Side-chain changes in a minibinder against bacterial acylphosphatase

The target was a bacterial acylphosphatase, a small enzyme that hydrolyzes acyl phosphates. Its binding site combined loops rich in glycine, valine and proline with a helix and strands bearing arginines.

Target sequence: MDEVARLRALVSGVVQGVGFRWFVQRHARALGLSGYVRNLSDGRVEVVAEGGRAELEALVAHLRQGPPAARVRAVDVTWEPRSADPGEPRSKGDAPGFQIC

Starting binder, a helical protein of 82 residues: SLEDVSDEDIADSIKTREKILKKAIKKGFLSKSIIKAFNDAGKVIKKIKSAKSYAKALLKLNAKALDELEEKGVDTEELLNQ

This is the structural model for those sequences.
């Protein structure tokens, strides 16, 4: 059975300039997830992650908490179809692992 | 953006950031250049008259030091609990 899933999360609040991207990368890598995190020009943080459903749900819980200096107001999660390229390498740390963009 | 965030949440974030940074300085986790940049930028921020603009400038000032801690792998949550 295939348990791989994909999500996109948009995080709102005091979430930029608080170490949020490094917080996300650290937790996502510990959970074995691939994807990326980036700051958006409107002040939100975008997280795209792919991996096990339970691990993705754990990541979302971390997003709702945020690092100590963050004040997370909302986490808007969209579940998406898996990446169309299932053969992409996931072996090296930064690529295709979990990246800060 | 910060326009959507309450003044209370902004103030709490500033307070938490300052606790983290104070502990990080005490433990030597921040470079002298980052500490100097803080002190220099802090002199400019003291001249800001608007409370909202002052809070936004202070959040921006603290962001660089927090990014340095994260780049060094410092767990800011663990640091805060010490």
């Amino acid at each position: 059975m295939d348990e791989v899933a994909r999500l996109r999360a948009l995080v709102s609040g005091v979430v930029q300039g608080v170490g949020f991207r490094w917080f996300v990368q650290r937790h996502a890598r510990a959970l074995g997830l691939s994807g990326y995190v980036r700051n958006l020009s409107d002040g939100r943080v975008e997280v795209v992650a792919e991996g096990g459903r339970a691990e993705l749900e754990a990541l979302v819980a971390h997003l709702r908490q945020g690092p100590p200096a963050a004040r997370v107001r909302a986490v808007d999660v969209t579940w998406e179809p898996r990446s169309a390229d299932p053969g992409e390498p996931r072996s090296k740390g930064d690529a295709p692992g979990f990246q800060i963009c | 953006s910060l326009e959507d965030v309450s003044d209370e949440d902004i103030a709490d974030s500033i307070k938490t950031r300052e606790k983290i940074l104070k502990k990080a300085i005490k433990k030597g986790f921040l470079s002298k250049s980052i500490i100097k940049a803080f002190n220099d930028a802090g002199k400019v921020i003291k001249k800001i008259k608007s409370a909202k603009s002052y809070a936004k400038a202070l959040l921006k000032l603290n962001a660089k030091a927090l990014d340095e801690l994260e780049e060094k792998g410092v767990d800011t949550e663990e640091l805060l609990n010490q």

All structures and binding outcomes here were computed, not measured. Each variant was made from the baseline, the best design so far, and its mutations were kept only if it became the new baseline. Mutations always refer to the binder, while three-letter names denote target residues unless called the binder's.

The first variant combined L2K, at a loop leucine resting on Val14, with D12P, at a helix 1 aspartate whose backbone hydrogen-bonded to Arg71. The predicted advantage went to the baseline. No reliable pose emerged, perhaps because proline disturbed the helix or lysine suited the valine poorly.

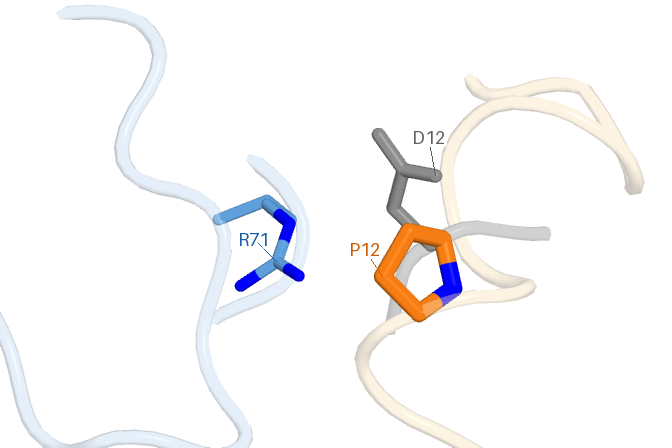
D12P beside target Arg71, with the old side chain gray, the new one orange and the target's residues blue. Only one of the repeated predictions is pictured each time, with dashes for its possible hydrogen bonds; some don't hold up in repeat predictions, and the text doesn't count them.

T16Y and T76V replaced threonines in helices 1 and 4 that lay against Pro68, the former also touching Ala69 and hydrogen-bonding to Arg71. Grafting them onto the baseline loosened its modelled grip. The binder's placement was uncertain, but tyrosine may have been too bulky there.

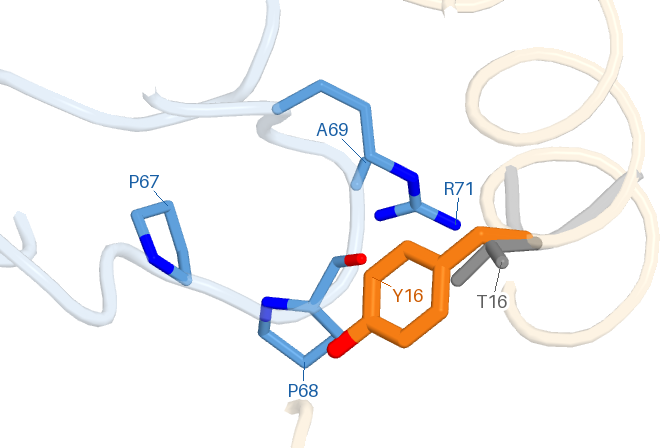
T16Y near target Pro68, Ala69 and Arg71, with the variant laid onto the earlier pose.

D9Y changed a helix 1 aspartate touching Arg71, and D75Y a loop aspartate salt-bridged to Arg26. This variant was predicted to bind more weakly than the baseline. It had no dependable pose, though losing acids beside arginines plausibly cost electrostatic attraction.

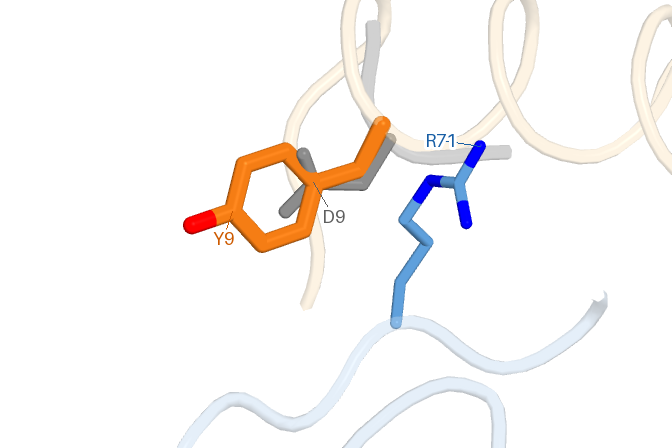
D9Y beside target Arg71.

D9E lengthened the same acid beside Arg71, while R17Q replaced a helix 1 arginine that touched Ala69 and hydrogen-bonded to the Gly17 backbone. The pair rendered predicted binding stronger and became the baseline. Glutamate stayed on Arg71, glutamine only grazed the target, and the binder's Thr76 left Pro68. These contacts did not explain the gain, although less positive charge near an arginine-rich site may have helped.

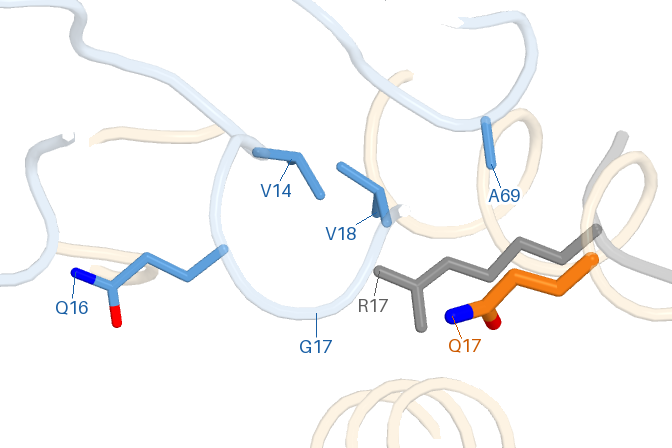
R17Q near target Gly17, Val18 and Ala69.

S13W and T16W replaced a helix 1 serine hydrogen-bonded to the Ala69 backbone and the threonine against Pro68 and Ala69. The computed call was a loss. No trustworthy pose resulted, and this closely fitted helix face probably lacked room for tryptophans.

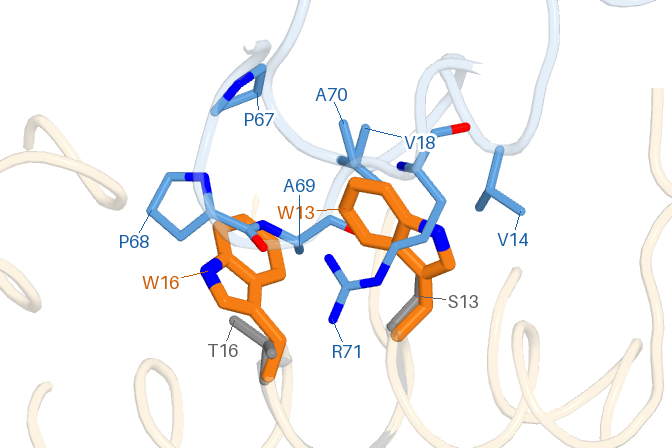
S13W and T16W near target Val14, Pro68 and Ala69, with the variant laid onto the earlier pose.

D12Y and D67S removed aspartates that only brushed the target, the first at Arg71 and the second, from helix 3, at Gly19, Arg21 and Trp22. The predicted effect was a reduction in binding. Tyrosine settled against Arg71 and serine hardly reached Arg21, suggesting that added packing could not repay the lost charges.

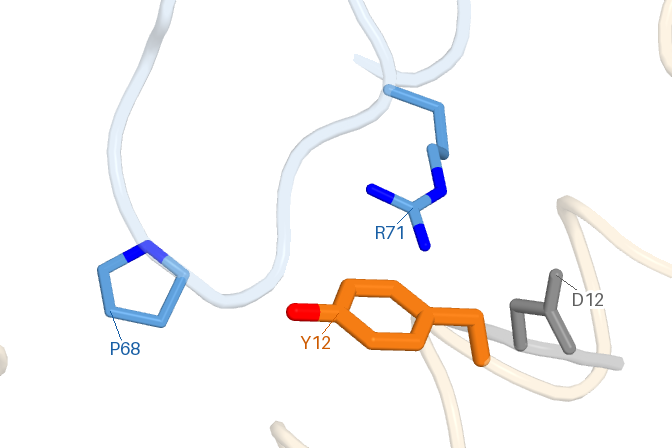
D12Y near target Pro68 and Arg71.

D75E and E77D exchanged acids salt-bridged to Arg26, the latter also touching Pro68 from helix 4. Against the baseline, the prediction was a tie, so neither was kept. Both still paired with Arg26, with position 75 now meeting Trp22 and position 77 meeting Phe23, while the binder's Glu71 left Trp22. Charge seemed to matter more here than length.

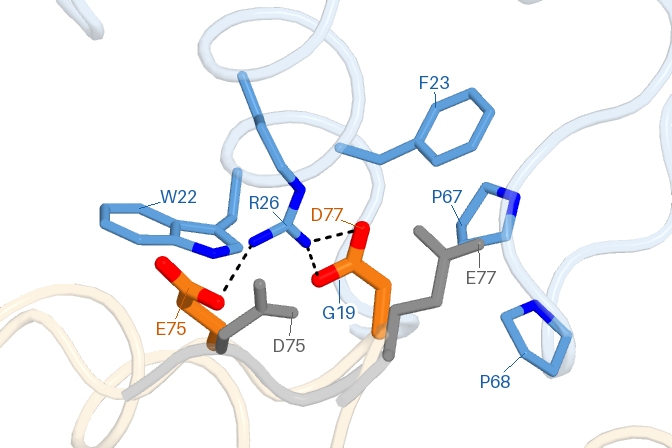
D75E and E77D near target Trp22, Phe23 and Arg26, with the old binder laid onto the new pose.

Q17H changed the glutamine skimming Gly17, Val18 and Ala69, and E70W a helix 3 glutamate lying on Trp22. Adding them loosened the baseline's predicted grip. The pose was unresolved, leaving crowding near Trp22 as only a possible cause.

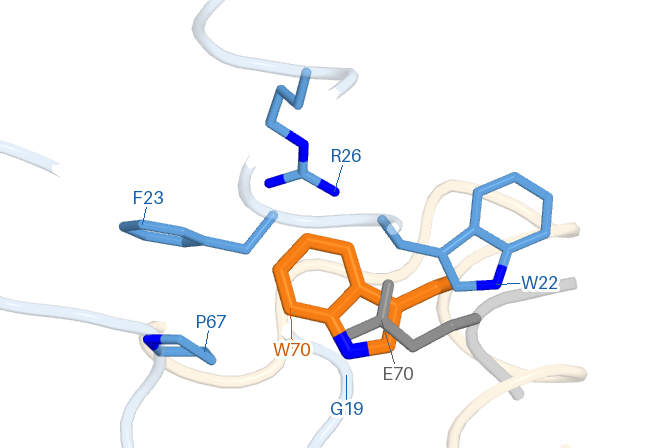
E70W near target Gly19, Trp22 and Phe23.

S13A removed the hydroxyl bonded to the Ala69 backbone, and L80Q replaced a helix 4 leucine on Pro68. This binder was expected to bind less tightly than the baseline. It could not be placed reliably, and losing either the hydrogen bond or the nonpolar contact might have been responsible.

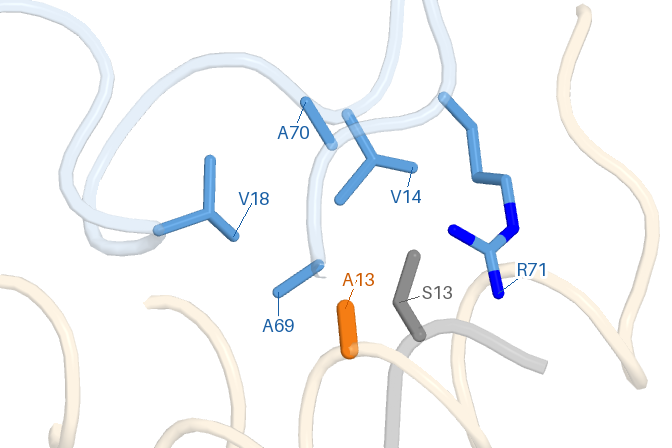
S13A near target Val14 and Ala69.

Q17R restored arginine in place of the glutamine near Val18, while K64D reversed a helix 3 charge with no lasting target contact. Together they made the binder less potent in the prediction. No credible pose was available to explain why, though the result agreed with the earlier gain involving R17Q.

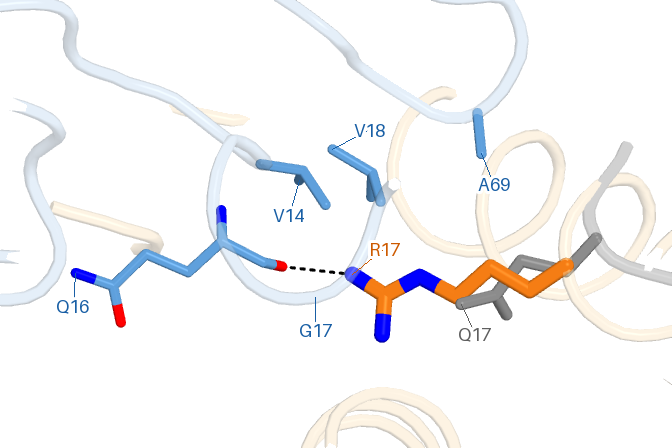
Q17R near target Gly17, Val18 and Ala69.

T16V replaced the threonine on Pro68 and Ala69, and L66F a helix 3 leucine that scarcely reached Val18. The computed call was a large gain, and this variant became the baseline. Valine kept threonine's contacts, while phenylalanine covered Gly17 and Val18. The binder's Gln17 now leaned on Val18, its Asp67 formed a salt bridge with Arg21, and its Glu70 hydrogen-bonded to that arginine's backbone. Better nonpolar fit probably seated both helices, though neither mutation was tested alone.

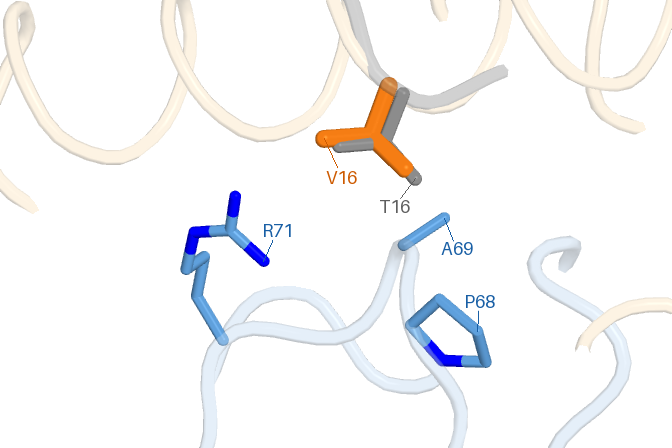
T16V near target Pro68, Ala69 and Arg71.

L2Q altered the leucine on Val14, and F66Y added a hydroxyl to the ring over Gly17 and Val18. The effect on modelled binding was a large reduction. Glutamine met Gly43 instead, and although tyrosine kept the ring's contacts, the binder's Glu70 lost its packing against Arg21 and Ile100. Polar groups may have been costly at these nonpolar patches.

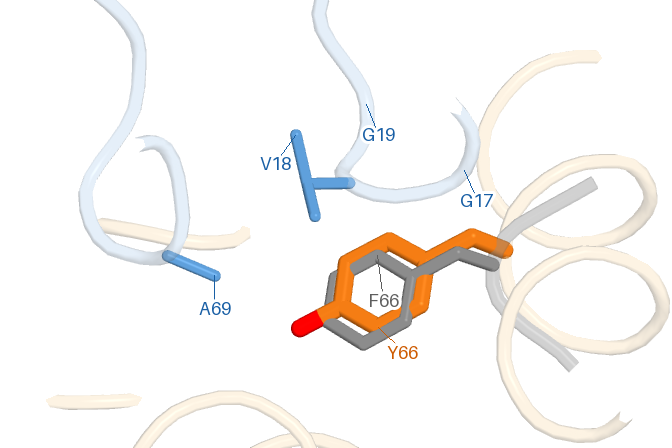
F66Y near target Gly17, Val18 and Gly19.

D12F replaced the aspartate grazing Arg71, while E70K reversed the glutamate that paired with Arg21 and hydrogen-bonded to the backbones of Arg21 and Trp22. The predicted advantage lay heavily with the baseline. Phenylalanine touched Arg71 and lysine touched Trp22 and Ile100, but the pose shifted and contacts with Val14 and Val18 were lost. Lysine's side chain cannot accept hydrogen bonds or pair with arginine, which probably contributed.

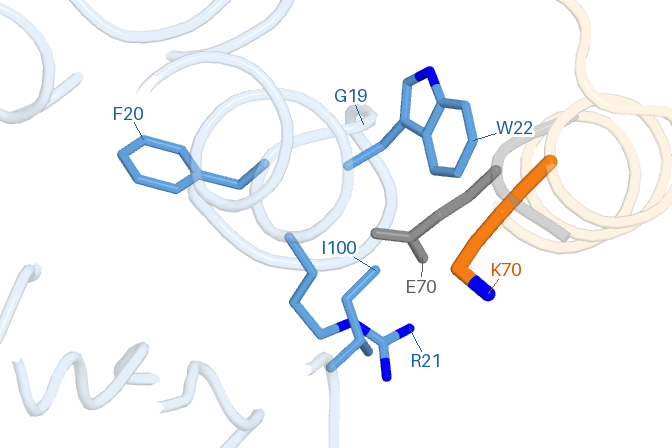
E70K near target Arg21, Trp22 and Ile100.

A63P changed a helix 3 alanine against Gly17, and F66L returned the ring on Gly17 and Val18 to leucine. Grafting these on greatly loosened the computed grip. Proline still met Gly17, but leucine reached only Val18, and the binder's Glu70 lost its bond to the Arg21 backbone. Reduced coverage, a strained helix or both could have accounted for this.

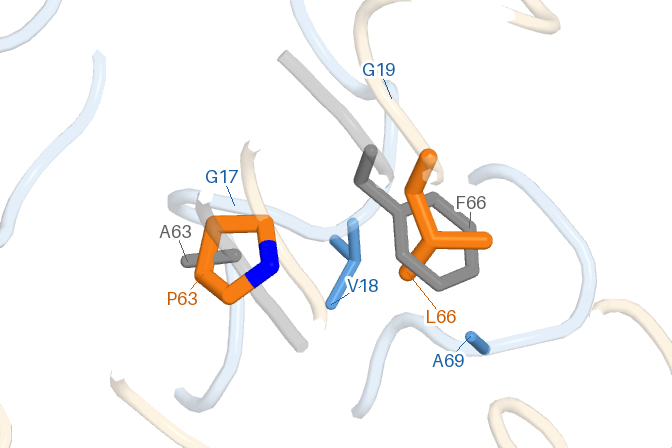
A63P and F66L near target Gly17 and Val18.

L59F enlarged a helix 3 leucine just reaching Val14, while F66V shrank the residue covering Gly17 and Val18. This variant was predicted to bind far more weakly. The new phenylalanine met Val14 and Val18, and valine retained position 66's partners, but binder positions 2, 5 and 17 lost packing even as new hydrogen bonds reached Gly17. A ring at 59 apparently could not substitute for one at 66.

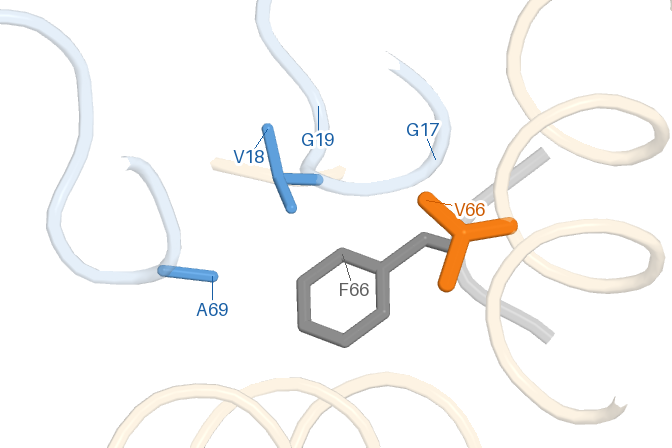
F66V near target Gly17 and Val18.

E9T replaced a glutamate by then salt-bridged to Arg73, and L61A trimmed a helix 3 leucine with no persistent target contact. They rendered modelled binding stronger, and both entered the baseline. Threonine rested on Arg71, alanine stayed off the target, and the binder's Ser1 gained a hydrogen bond to the Gly13 backbone. Either mutation may have let the binder's N-terminus settle more closely.

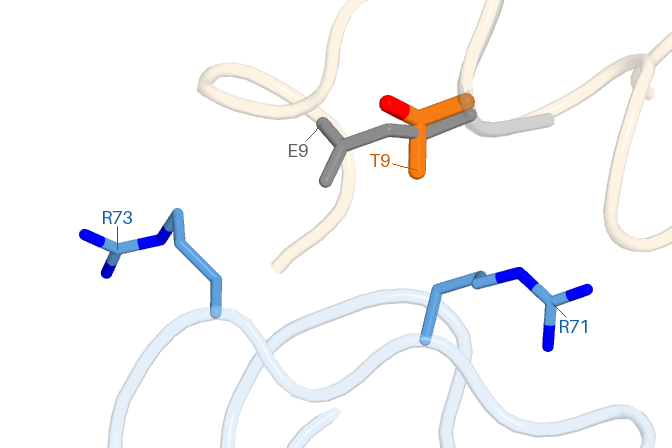
E9T near target Arg71 and Arg73.

Q17S shortened the glutamine on Val18, and L58K placed a charge at a helix 3 position without a stable target partner. The predicted call was a large loss. Serine only skimmed Val18 and Ala69, and hydrogen bonds to the Gly13 and Arg21 backbones disappeared. Serine was perhaps too short, or lysine unsettled the binder's own fold.

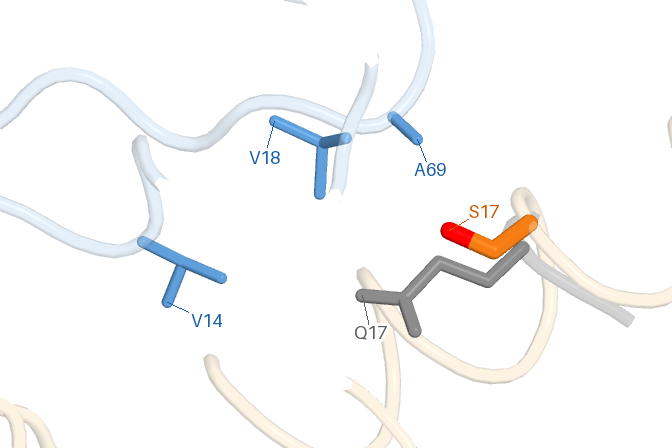
Q17S near target Val14, Val18 and Ala69.

I20T changed a helix 1 isoleucine lightly touching Pro68 and Ala69, and D75E lengthened the acid on Trp22 and Arg26. The expected effect was a sharp reduction in binding. Threonine made no lasting contact, glutamate held Arg26 but left Trp22, and the binder's Ser1 lost its bonds to Gly13 and Asp42. Since D75E had been tolerated earlier, suspicion fell on I20T, although that earlier variant had a different background.

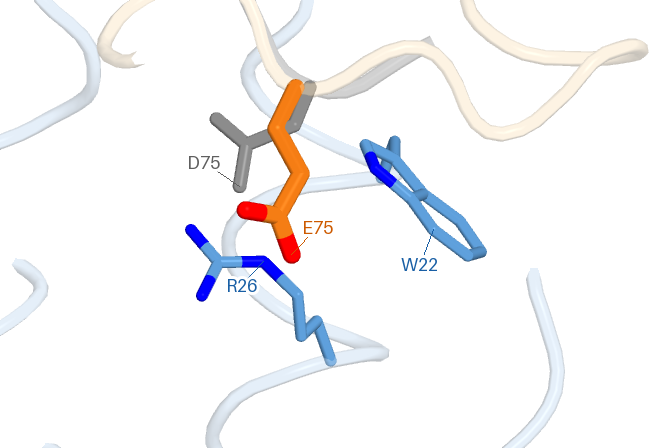
D75E near target Trp22 and Arg26.

I10Y replaced a helix 1 isoleucine at the edge of Val14, and D12V an aspartate now salt-bridged to Arg71. The baseline held a large predicted advantage. Tyrosine met Val14 and valine met Arg71, but the salt bridge vanished, as did the bonds from the binder's Ser1. Extra packing again seemed a poor trade for polar interactions.

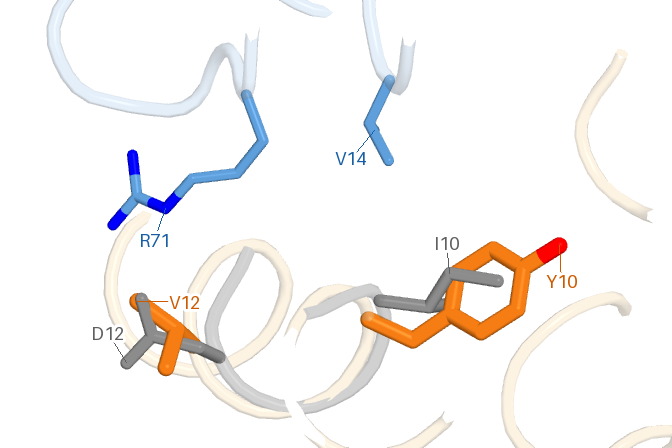
I10Y and D12V near target Val14 and Arg71.

The best design overall was the E9T and L61A variant, predicted to bind far better than the start, with a confidently modelled interface. Relative to the start, it carried D9T, T16V, R17Q, L61A and L66F.

Final sequence: SLEDVSDETIADSIKVQEKILKKAIKKGFLSKSIIKAFNDAGKVIKKIKSAKSYAKALLKANAKAFDELEEKGVDTEELLNQ

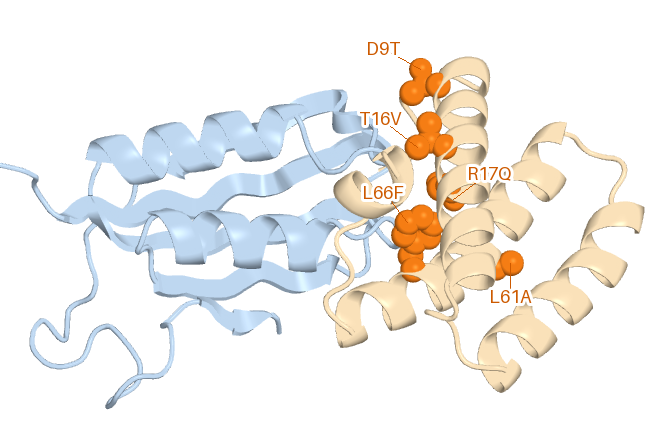
The final complex, with the target pale blue, the binder pale orange and side chains differing from the start as orange spheres.

The predictions favored a closely fitted nonpolar center: phenylalanine at binder position 66 over Gly17 and Val18, and valine at 16 against Pro68 and Ala69, supported by leucines at 2 and 80 and alanine at 63. Around it, they favored acids facing arginines, with position 12 toward Arg71, 67 and 70 toward Arg21, and 75 toward Arg26. Serines at 1 and 13 and glutamate at 70 engaged the target's backbone, while threonine suited position 9 and glutamine position 17.

Because mutations came in pairs, each preference remained an inference. With that caution, the predictions favored avoiding bulky rings at 13 and 16, smaller or more polar residues at 66, prolines within the interface helices, and the removal or reversal of the acids at 12, 67, 70 and 75.